# Mutating an antibody Fv against the cell fate regulator YlbF

Target, YlbF from Anaerobranca: MNIYDKAYELAKSLKELPEYKEYQRLAEIIKKDSNTLEILLDFRKKNYEIQKMQLAGKTVDPKKIEEGKKLYEIIKLNKYANDFLAMEYRLGKIILDLQRILGESIKMEFPVEDITH

Starting Fv, with VH and VL each numbered sequentially: VH: QVQLQQSGPGLVKPSQTLSLTCGISGDLSHTRYGEWNWLRQSPSRGLEWLGRTYMSSSGKNDYAVSMKSRITINPDTSRNQFSLQLNSVTPEDTAVYYCARNGDGESISSRDLIEVWGRGTLVTVSS VL: QSVLTQPPSASGTPGQRVTISCSGSSSYFWLMMVNWYQQVPGKPPKLLIYYDNERASGVSDRFSGSKSGTSASLAISGLQSEDEADYYCEAVGMYTQKPVFGGGTKLTVL

This is the structural model for those sequences.
Amino acid sequence: MNIYDKAYELAKSLKELPEYKEYQRLAEIIKKDSNTLEILLDFRKKNYEIQKMQLAGKTVDPKKIEEGKKLYEIIKLNKYANDFLAMEYRLGKIILDLQRILGESIKMEFPVEDITH
Amino acid sequence: QVQLQQSGPGLVKPSQTLSLTCGISGDLSHTRYGEWNWLRQSPSRGLEWLGRTYMSSSGKNDYAVSMKSRITINPDTSRNQFSLQLNSVTPEDTAVYYCARNGDGESISSRDLIEVWGRGTLVTVSS
Amino acid sequence: QSVLTQPPSASGTPGQRVTISCSGSSSYFWLMMVNWYQQVPGKPPKLLIYYDNERASGVSDRFSGSKSGTSASLAISGLQSEDEADYYCEAVGMYTQKPVFGGGTKLTVL
Repeated sequence: MNIYDKAYELAKSLKELPEYKEYQRLAEIIKKDSNTLEILLDFRKKNYEIQKMQLAGKTVDPKKIEEGKKLYEIIKLNKYANDFLAMEYRLGKIILDLQRILGESIKMEFPVEDITH
Repeated sequence: QVQLQQSGPGLVKPSQTLSLTCGISGDLSHTRYGEWNWLRQSPSRGLEWLGRTYMSSSGKNDYAVSMKSRITINPDTSRNQFSLQLNSVTPEDTAVYYCARNGDGESISSRDLIEVWGRGTLVTVSS
Repeated sequence: QSVLTQPPSASGTPGQRVTISCSGSSSYFWLMMVNWYQQVPGKPPKLLIYYDNERASGVSDRFSGSKSGTSASLAISGLQSEDEADYYCEAVGMYTQKPVFGGGTKLTVL
């Protein structure tokens, strides 16, 4: 079995996860409610922008943080949107774990001299 | 089914190094891919996460910001154990120390949750 | 550094509903996930609730969790004498991955 066959078997296993099945089910429900979909997409965009700045070590604009928090409170009132974000979070953690396992298993680092002391 | 067994001295003098070892037994098939934590608990500070290791030879560890200057966690994959060293201890470091694993080793859905705990080891820092 | 604040104690009588709060001082609390642990005296903590509101395996449906942008809550309905324990909240972000615990709440069943 070659490496790509193994990758497709992993993908098949990912599709059997309860988190993935629930994510897909909720996505179909939300797509039929344009108001809920719009709010959810706005929240995800704001969340992504905030997390991107945090990972870069940049100071996040307090106005963006407050806007995200207000959208979060709206999302929590809609069970489908809230559950969708929970499943997306759990799937994201699984993907990060897989990336870590691959990175630790394959050493592609090359020593570099520290030139910035 | 993974079990955790802690060992190490229960009394340490101020300014010395606290050293504990956590042995891993039971189903060891996923030891290299787990997340392995040290925590502590005291009346004054409650429950505190100290850090974790991934039990890999490339060994990225994560440490609590408050502990970063004094703590080292050393994985030993050949012996299926990991250790804690805490330097320059004071009486405020007196606590019950726990080792713990994320997930139960069987379900992918709980891998990021601190689920399997050792029994705890009381370490007293006193002269 | 985040701080999680819990009341130091709570109490109730058998059959009652009790809630235990967990308040975050961080402006990022709404981005974090909250877990809850039960600790019976002399034993290590045991996971009760994870991802804000999911029950751990084998945990009674009398236990439930909820979360808002600034606080989380553990509720215990139909209070029983064996629920007498310490309860801890924990918060962790997906990308920061450094858990912070509350100070704990001692629940007494009267």

All structures and binding changes here are computer predictions, not laboratory measurements.

## VH S56Y + VH D112Q

VH S56 in CDR-H2 lies against target E104, and VH D112 in CDR-H3 against target K93. Predicted binding is essentially unchanged, so the starting design remains the reference. VH Q112 keeps the K93 contact and hydrogen-bonds to the target's R90 backbone, while VH Y56 finds no steady partner. The gain and loss may cancel, or both may be minor.

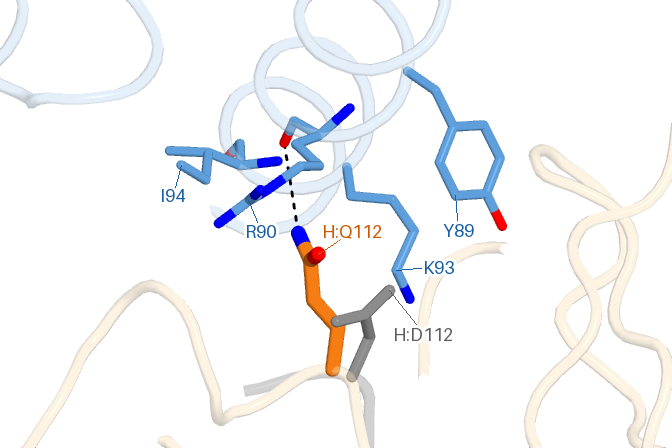
VH D112Q near target Y89, R90, K93 and I94, with the old side chain gray, the new one orange and target residues blue. Here and below, any dashes link polar atoms that lie close in one sampled model; the discussion ignores those that don't recur across predictions.

## VL W30F + VL M94L

VL W30 in CDR-L1 nestles among target F43, I50, G68, K69 and Y72; VL M94 in CDR-L3 covers target Y89, G92, K93 and L96. The pair is predicted to strengthen binding and becomes the reference. VL F30 gives up only I50, and VL L94 keeps the methionine's partners. VL L31 now reaches target N47, and VL K67 hydrogen-bonds to target Y72. Either replacement may help the light chain settle against the helices.

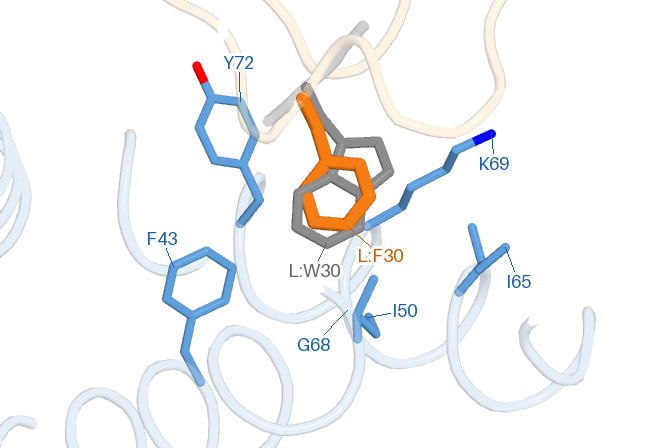
VL W30F among target F43, I50, I65, G68, K69 and Y72.

## VH S56D + VL F30L + VL L31I

In the reference, VH S56 hydrogen-bonds to target E104, VL F30 occupies the patch around target F43 and Y72, and neighboring VL L31 touches target N47. This variant ranks far lower, with no reliable binding arrangement to inspect. Losing the aromatic ring is one plausible cause, and placing an aspartate beside E104 is another.

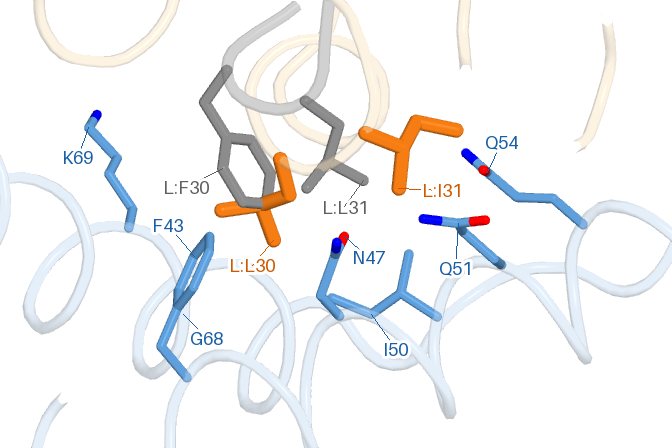
VL F30L + VL L31I with target F43, N47, I50, Q51, Q54, G68 and K69.

## VH R111K + VH L113A + VL Y51M

In CDR-H3, VH R111 forms a salt bridge with target D97 but lies near the like-charged R100; VH L113 has no steady contact. VL Y51 in CDR-L2 rests on target R90. Predicted binding is improved, and all three mutations enter the reference. VL M51 meets target A86 and Y89, and VH D112 gains a hydrogen bond to Y89. Neither new VH residue holds a contact, so the salt bridge appears dispensable. Flexible methionine may fit the helix better, or relief of repulsion from R100 may help.

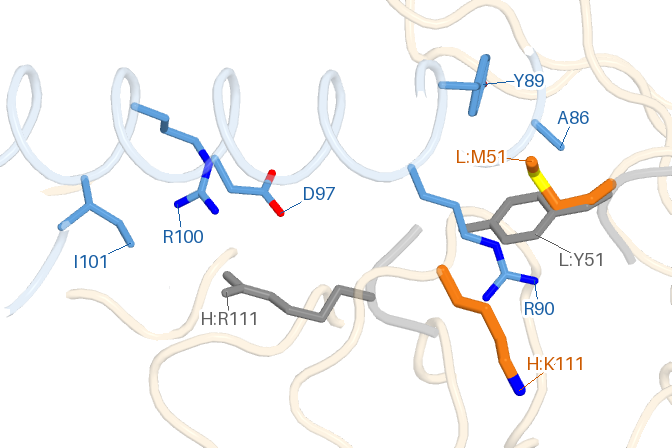
VL Y51M + VH R111K with target A86, Y89, R90, D97, R100 and I101.

## VL D52N + VL G93D

VL D52 in CDR-L2 pairs with the charge of target K76, while VL G93 in CDR-L3 grazes target Y89. The combination is predicted to be very damaging. Neutral VL N52 loses the salt bridge, VL D93 has no steady partner, and adjacent VL L94 slips off target Y89 and G92. The lost charge pair could be responsible, as could a loop distorted by replacing glycine.

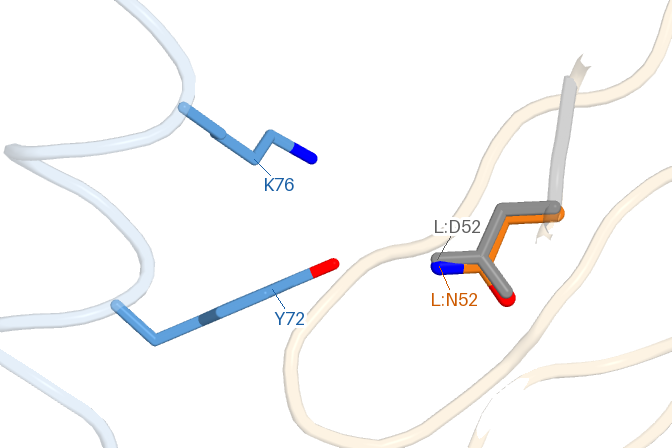
VL D52N beside target Y72 and K76.

## VL F30Q + VL L31W

VL F30 contacts target F43, G68, K69 and Y72, and VL L31 touches target N47. The result is a much poorer predicted binder that cannot be placed confidently on the target. Polar glutamine probably substitutes badly for a ring in this patch, though bulky tryptophan could also crowd the loop.

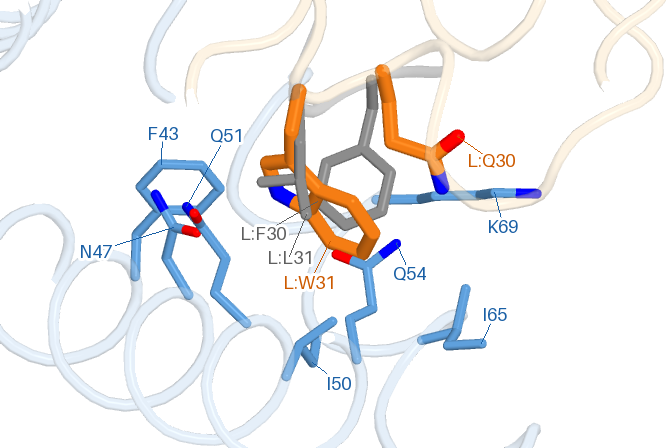
VL F30Q + VL L31W laid onto the reference pose, with target F43, N47, I50, Q51, Q54, I65 and K69.

## VL Y28V + VL F30V

VL Y28 in CDR-L1 spreads over target I50, Q54, V60 and I65, next to the patch held by VL F30. Predicted binding is sharply reduced, and the docking is too uncertain to assign contacts. Valine is hydrophobic but probably too short to replace these rings. Every variant so far lacking an aromatic at VL 30 has lost a dependable pose, although each carries other mutations.

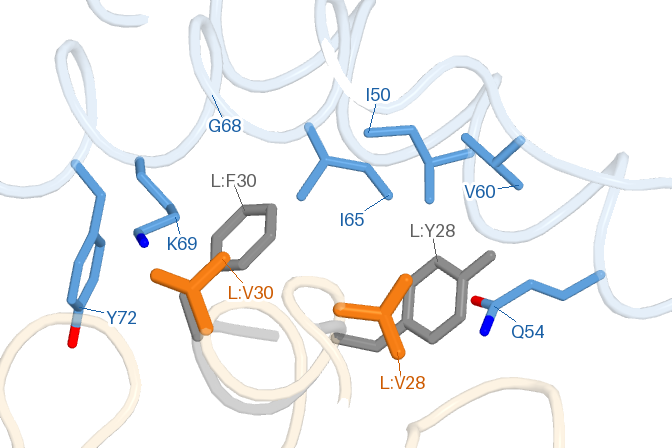
VL Y28V + VL F30V with target I50, Q54, V60, I65, G68, K69 and Y72.

## VH E106S + VL E54Y

VH E106 in CDR-H3 makes no steady contact, and VL E54 in CDR-L2 only brushes target R90. These mutations are predicted to be advantageous and join the reference. VL Y54 hydrogen-bonds to target D83 and lies against A86, while VL M51 picks up target R90. Replacing an acid with a hydrogen-bond donor near D83 is the likelier explanation, although VH S106, still without a partner, could act indirectly.

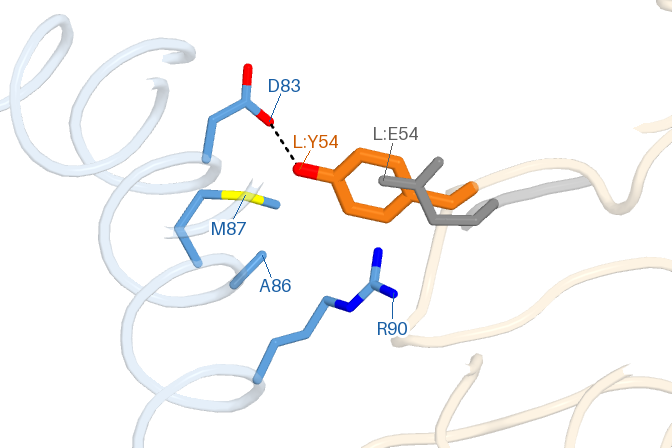
VL E54Y with target D83, A86, M87 and R90.

## VL S27D + VL Y28S

VL S27 touches target I65, and VL Y28 covers target I50, Q54, V60 and I65. The change is predicted to be tolerated, without displacing the reference. VL D27 retains I65, and VL S28 trades the ring's packing for a hydrogen bond to Q54. A large hydrophobic side chain at VL 28 therefore seems optional, at least beside this aspartate.

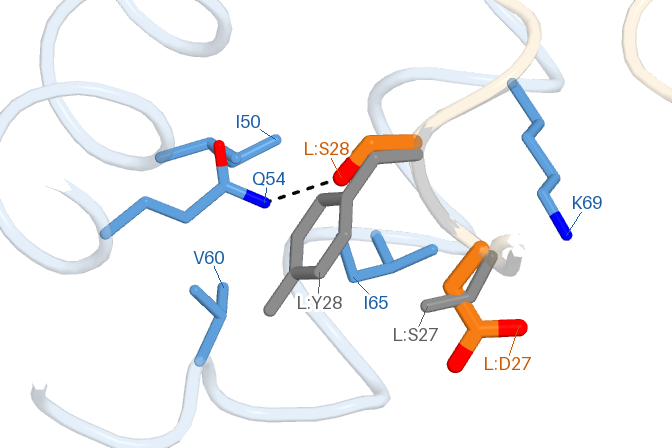
VL S27D + VL Y28S with target I50, Q54, V60, I65 and K69.

## VH S58G + VL L31N

VH S58 in CDR-H2 hydrogen-bonds to target E104, while VL L31 now lies against target N47, I50 and Q51. The variant ranks about level with the reference, which is retained. VH G58 loses its hydrogen bond, but VL N31 forms new ones to target N47 and Q54 and still touches Q51. This amide-rich surface apparently accepts polar pairing in place of leucine's packing.

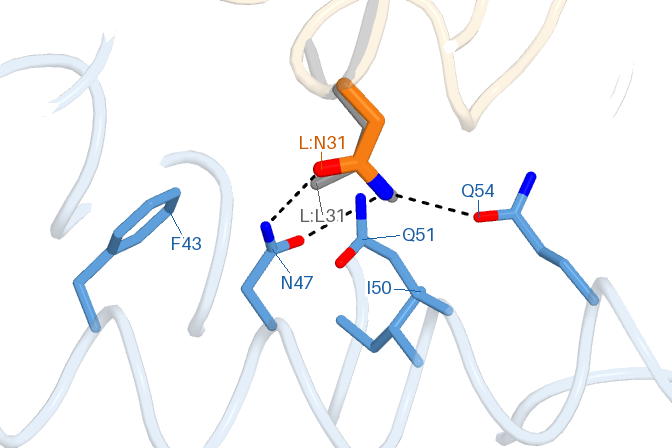
VL L31N with target F43, N47, I50, Q51 and Q54.

## VH D112G + VL F30W + VL Y95F

VH D112 rests on target Y89, VL F30 sits by target F43 and Y72, and VL Y95 in CDR-L3 spans target Q51, L55 and L96. Together the mutations are predicted to weaken binding greatly. VH G112 loses contact, VL F95 loses L96, and the hydrogen bond from VL K67 to target Y72 disappears. VL W30 adds target I50 and I65, but its bulk may shift its neighbors. Glycine may also loosen CDR-H3, so the cause stays open.

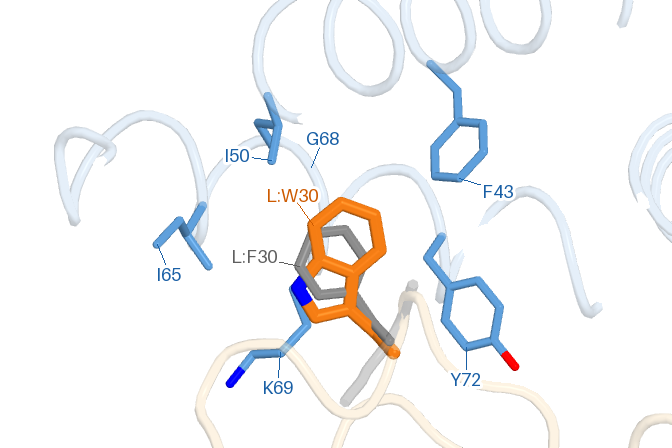
VL F30W among target F43, I50, I65, G68, K69 and Y72.

## VL Y28N + VL Y54E

VL Y28 lies across target I50, Q54, V60 and I65; VL Y54 engages target D83 and A86. Predicted binding is reduced. VL N28 keeps only target Q54, with a hydrogen bond, and VL E54 merely skims target R90. Since serine at VL 28 makes a similar trade in a tolerated variant, suspicion falls mainly on losing VL Y54.

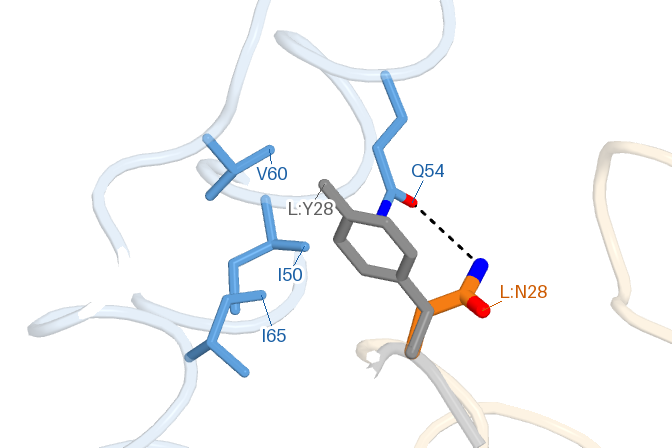
VL Y28N with target I50, Q54, V60 and I65.

## VH S110D + VH D112W + VL Y95A

VH S110 in CDR-H3 grazes target R90, VH D112 contacts target Y89, and VL Y95 reaches target Q51, L55 and L96. Predicted binding is about unchanged, and the reference stays. VH D110 has no steady partner, VH W112 lies along target R90, K93 and I94, and VL A95 retains only L55. The tryptophan may compensate for the lost tyrosine, or neither position may contribute much.

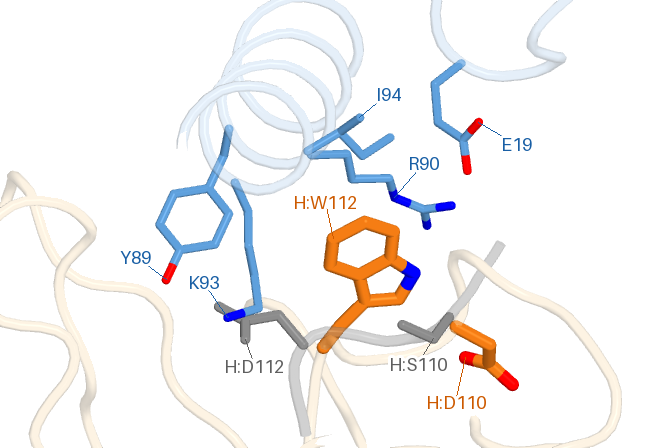
VH S110D + VH D112W with target E19, Y89, R90, K93 and I94.

## VH Y54S + VL Y54F

VH Y54 in CDR-H2 leans on target R100, whereas VL Y54 hydrogen-bonds to target D83 and touches A86. This variant ranks much lower. VH S54 scarcely reaches the target. VL F54 contacts target A86, M87 and R90 but has no hydroxyl for D83, and the salt bridge from VL D52 to target K76 also breaks. Losses on either chain could account for the drop.

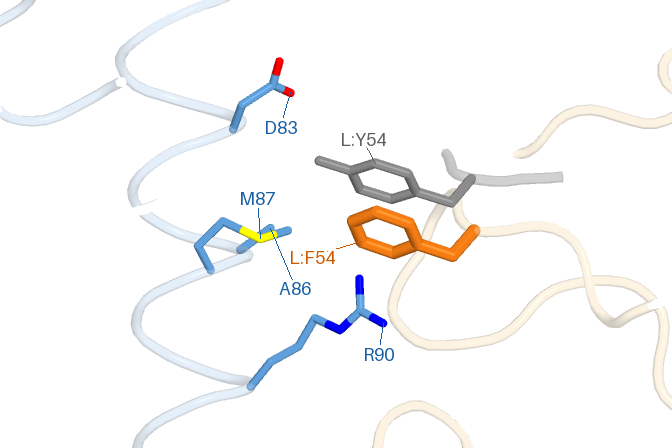
VL Y54F with target D83, A86, M87 and R90.

## VL Y28N + VL L94Q

VL Y28 covers the target surface around I50 and I65, and VL L94 fits against target Y89, G92, K93 and L96. The pair gives a poorer predicted binder. VL N28 only brushes target Q54. VL Q94 hydrogen-bonds to the Y89 backbone but abandons G92, K93 and L96, suggesting that this site prefers nonpolar packing. Asparagine at VL 28 may share the blame, as both variants containing it rank lower.

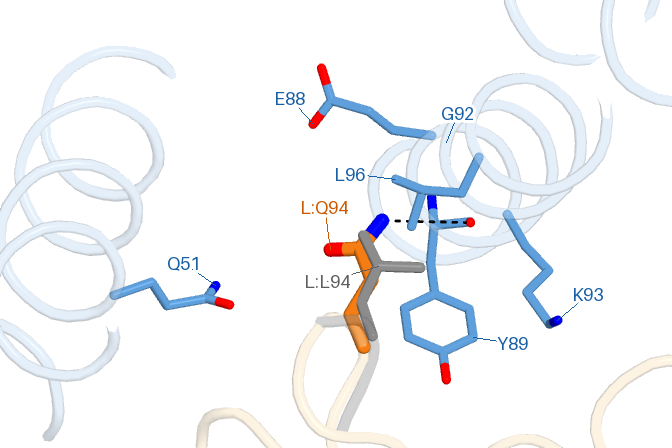
VL L94Q with target Q51, E88, Y89, G92, K93 and L96.

## VL Y54F + VL Y95K

VL Y54 contacts target D83 and A86, and VL Y95 lies over target Q51, L55 and L96. These mutations are predicted to weaken binding. VL F54 meets A86 and M87 but again lacks the D83 hydrogen bond, while VL K95 keeps only Q51. Lysine may suit the leucines poorly, but every variant that removes VL Y54 ranks lower, which points to its hydroxyl without isolating it.

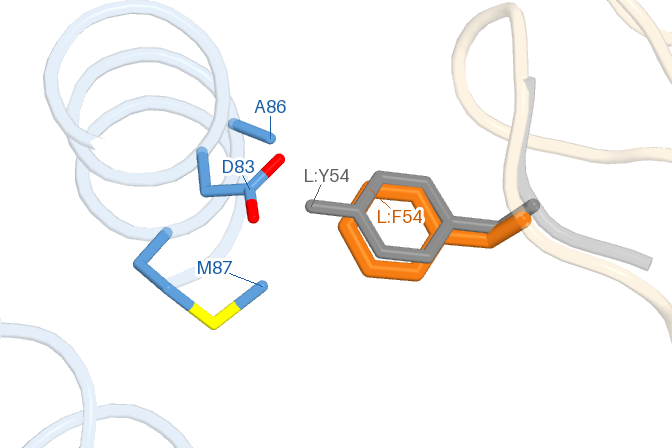
VL Y54F with target D83, A86 and M87.

## The resulting design

The best design carries VH E106S + VH R111K + VH L113A + VL W30F + VL Y51M + VL E54Y + VL M94L. It is a far better predicted binder than the starting Fv, with a confidently modelled interface.

Final sequence: VH: QVQLQQSGPGLVKPSQTLSLTCGISGDLSHTRYGEWNWLRQSPSRGLEWLGRTYMSSSGKNDYAVSMKSRITINPDTSRNQFSLQLNSVTPEDTAVYYCARNGDGSSISSKDAIEVWGRGTLVTVSS VL: QSVLTQPPSASGTPGQRVTISCSGSSSYFFLMMVNWYQQVPGKPPKLLIYMDNYRASGVSDRFSGSKSGTSASLAISGLQSEDEADYYCEAVGLYTQKPVFGGGTKLTVL

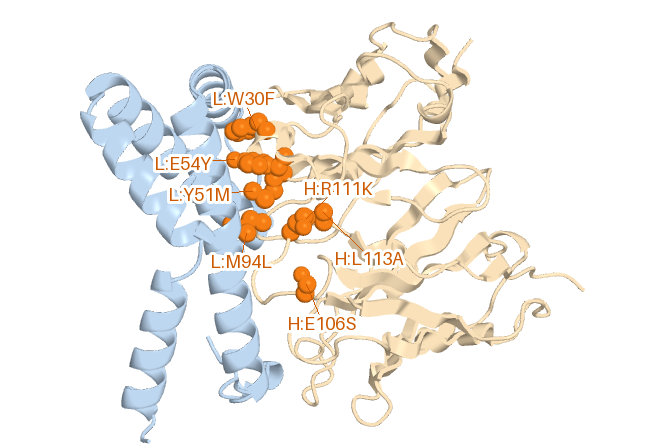
The final complex, with the target pale blue, the Fv pale orange and side chains that differ from the start as orange spheres.

## What this target wants

The predictions favor an interface carried mainly by the light chain, though every inference rests on combined mutations. The favored residues are phenylalanine at VL 30 against target F43, G68, K69 and Y72; a nonpolar side chain such as leucine at VL 94 against target Y89, G92, K93 and L96; and tyrosine at VL 54, donating a hydrogen bond to target D83. Methionine at VL 51 appears to suit target A86 and R90. Also worth preserving are VL D52 opposite target K76, VL G93, and VH Y54 against target R100.

There is more predicted latitude at VL 28, VL 31, VL 95 and VH 112, where some very different side chains are tolerated in combination, and the VH 111 salt bridge seems unnecessary. The predictions argue most against nonaromatic residues at VL 30, loss of the VL 54 hydroxyl, and glutamine at VL 94. Asparagine at VL 28 and glycine at VH 112 also warrant caution.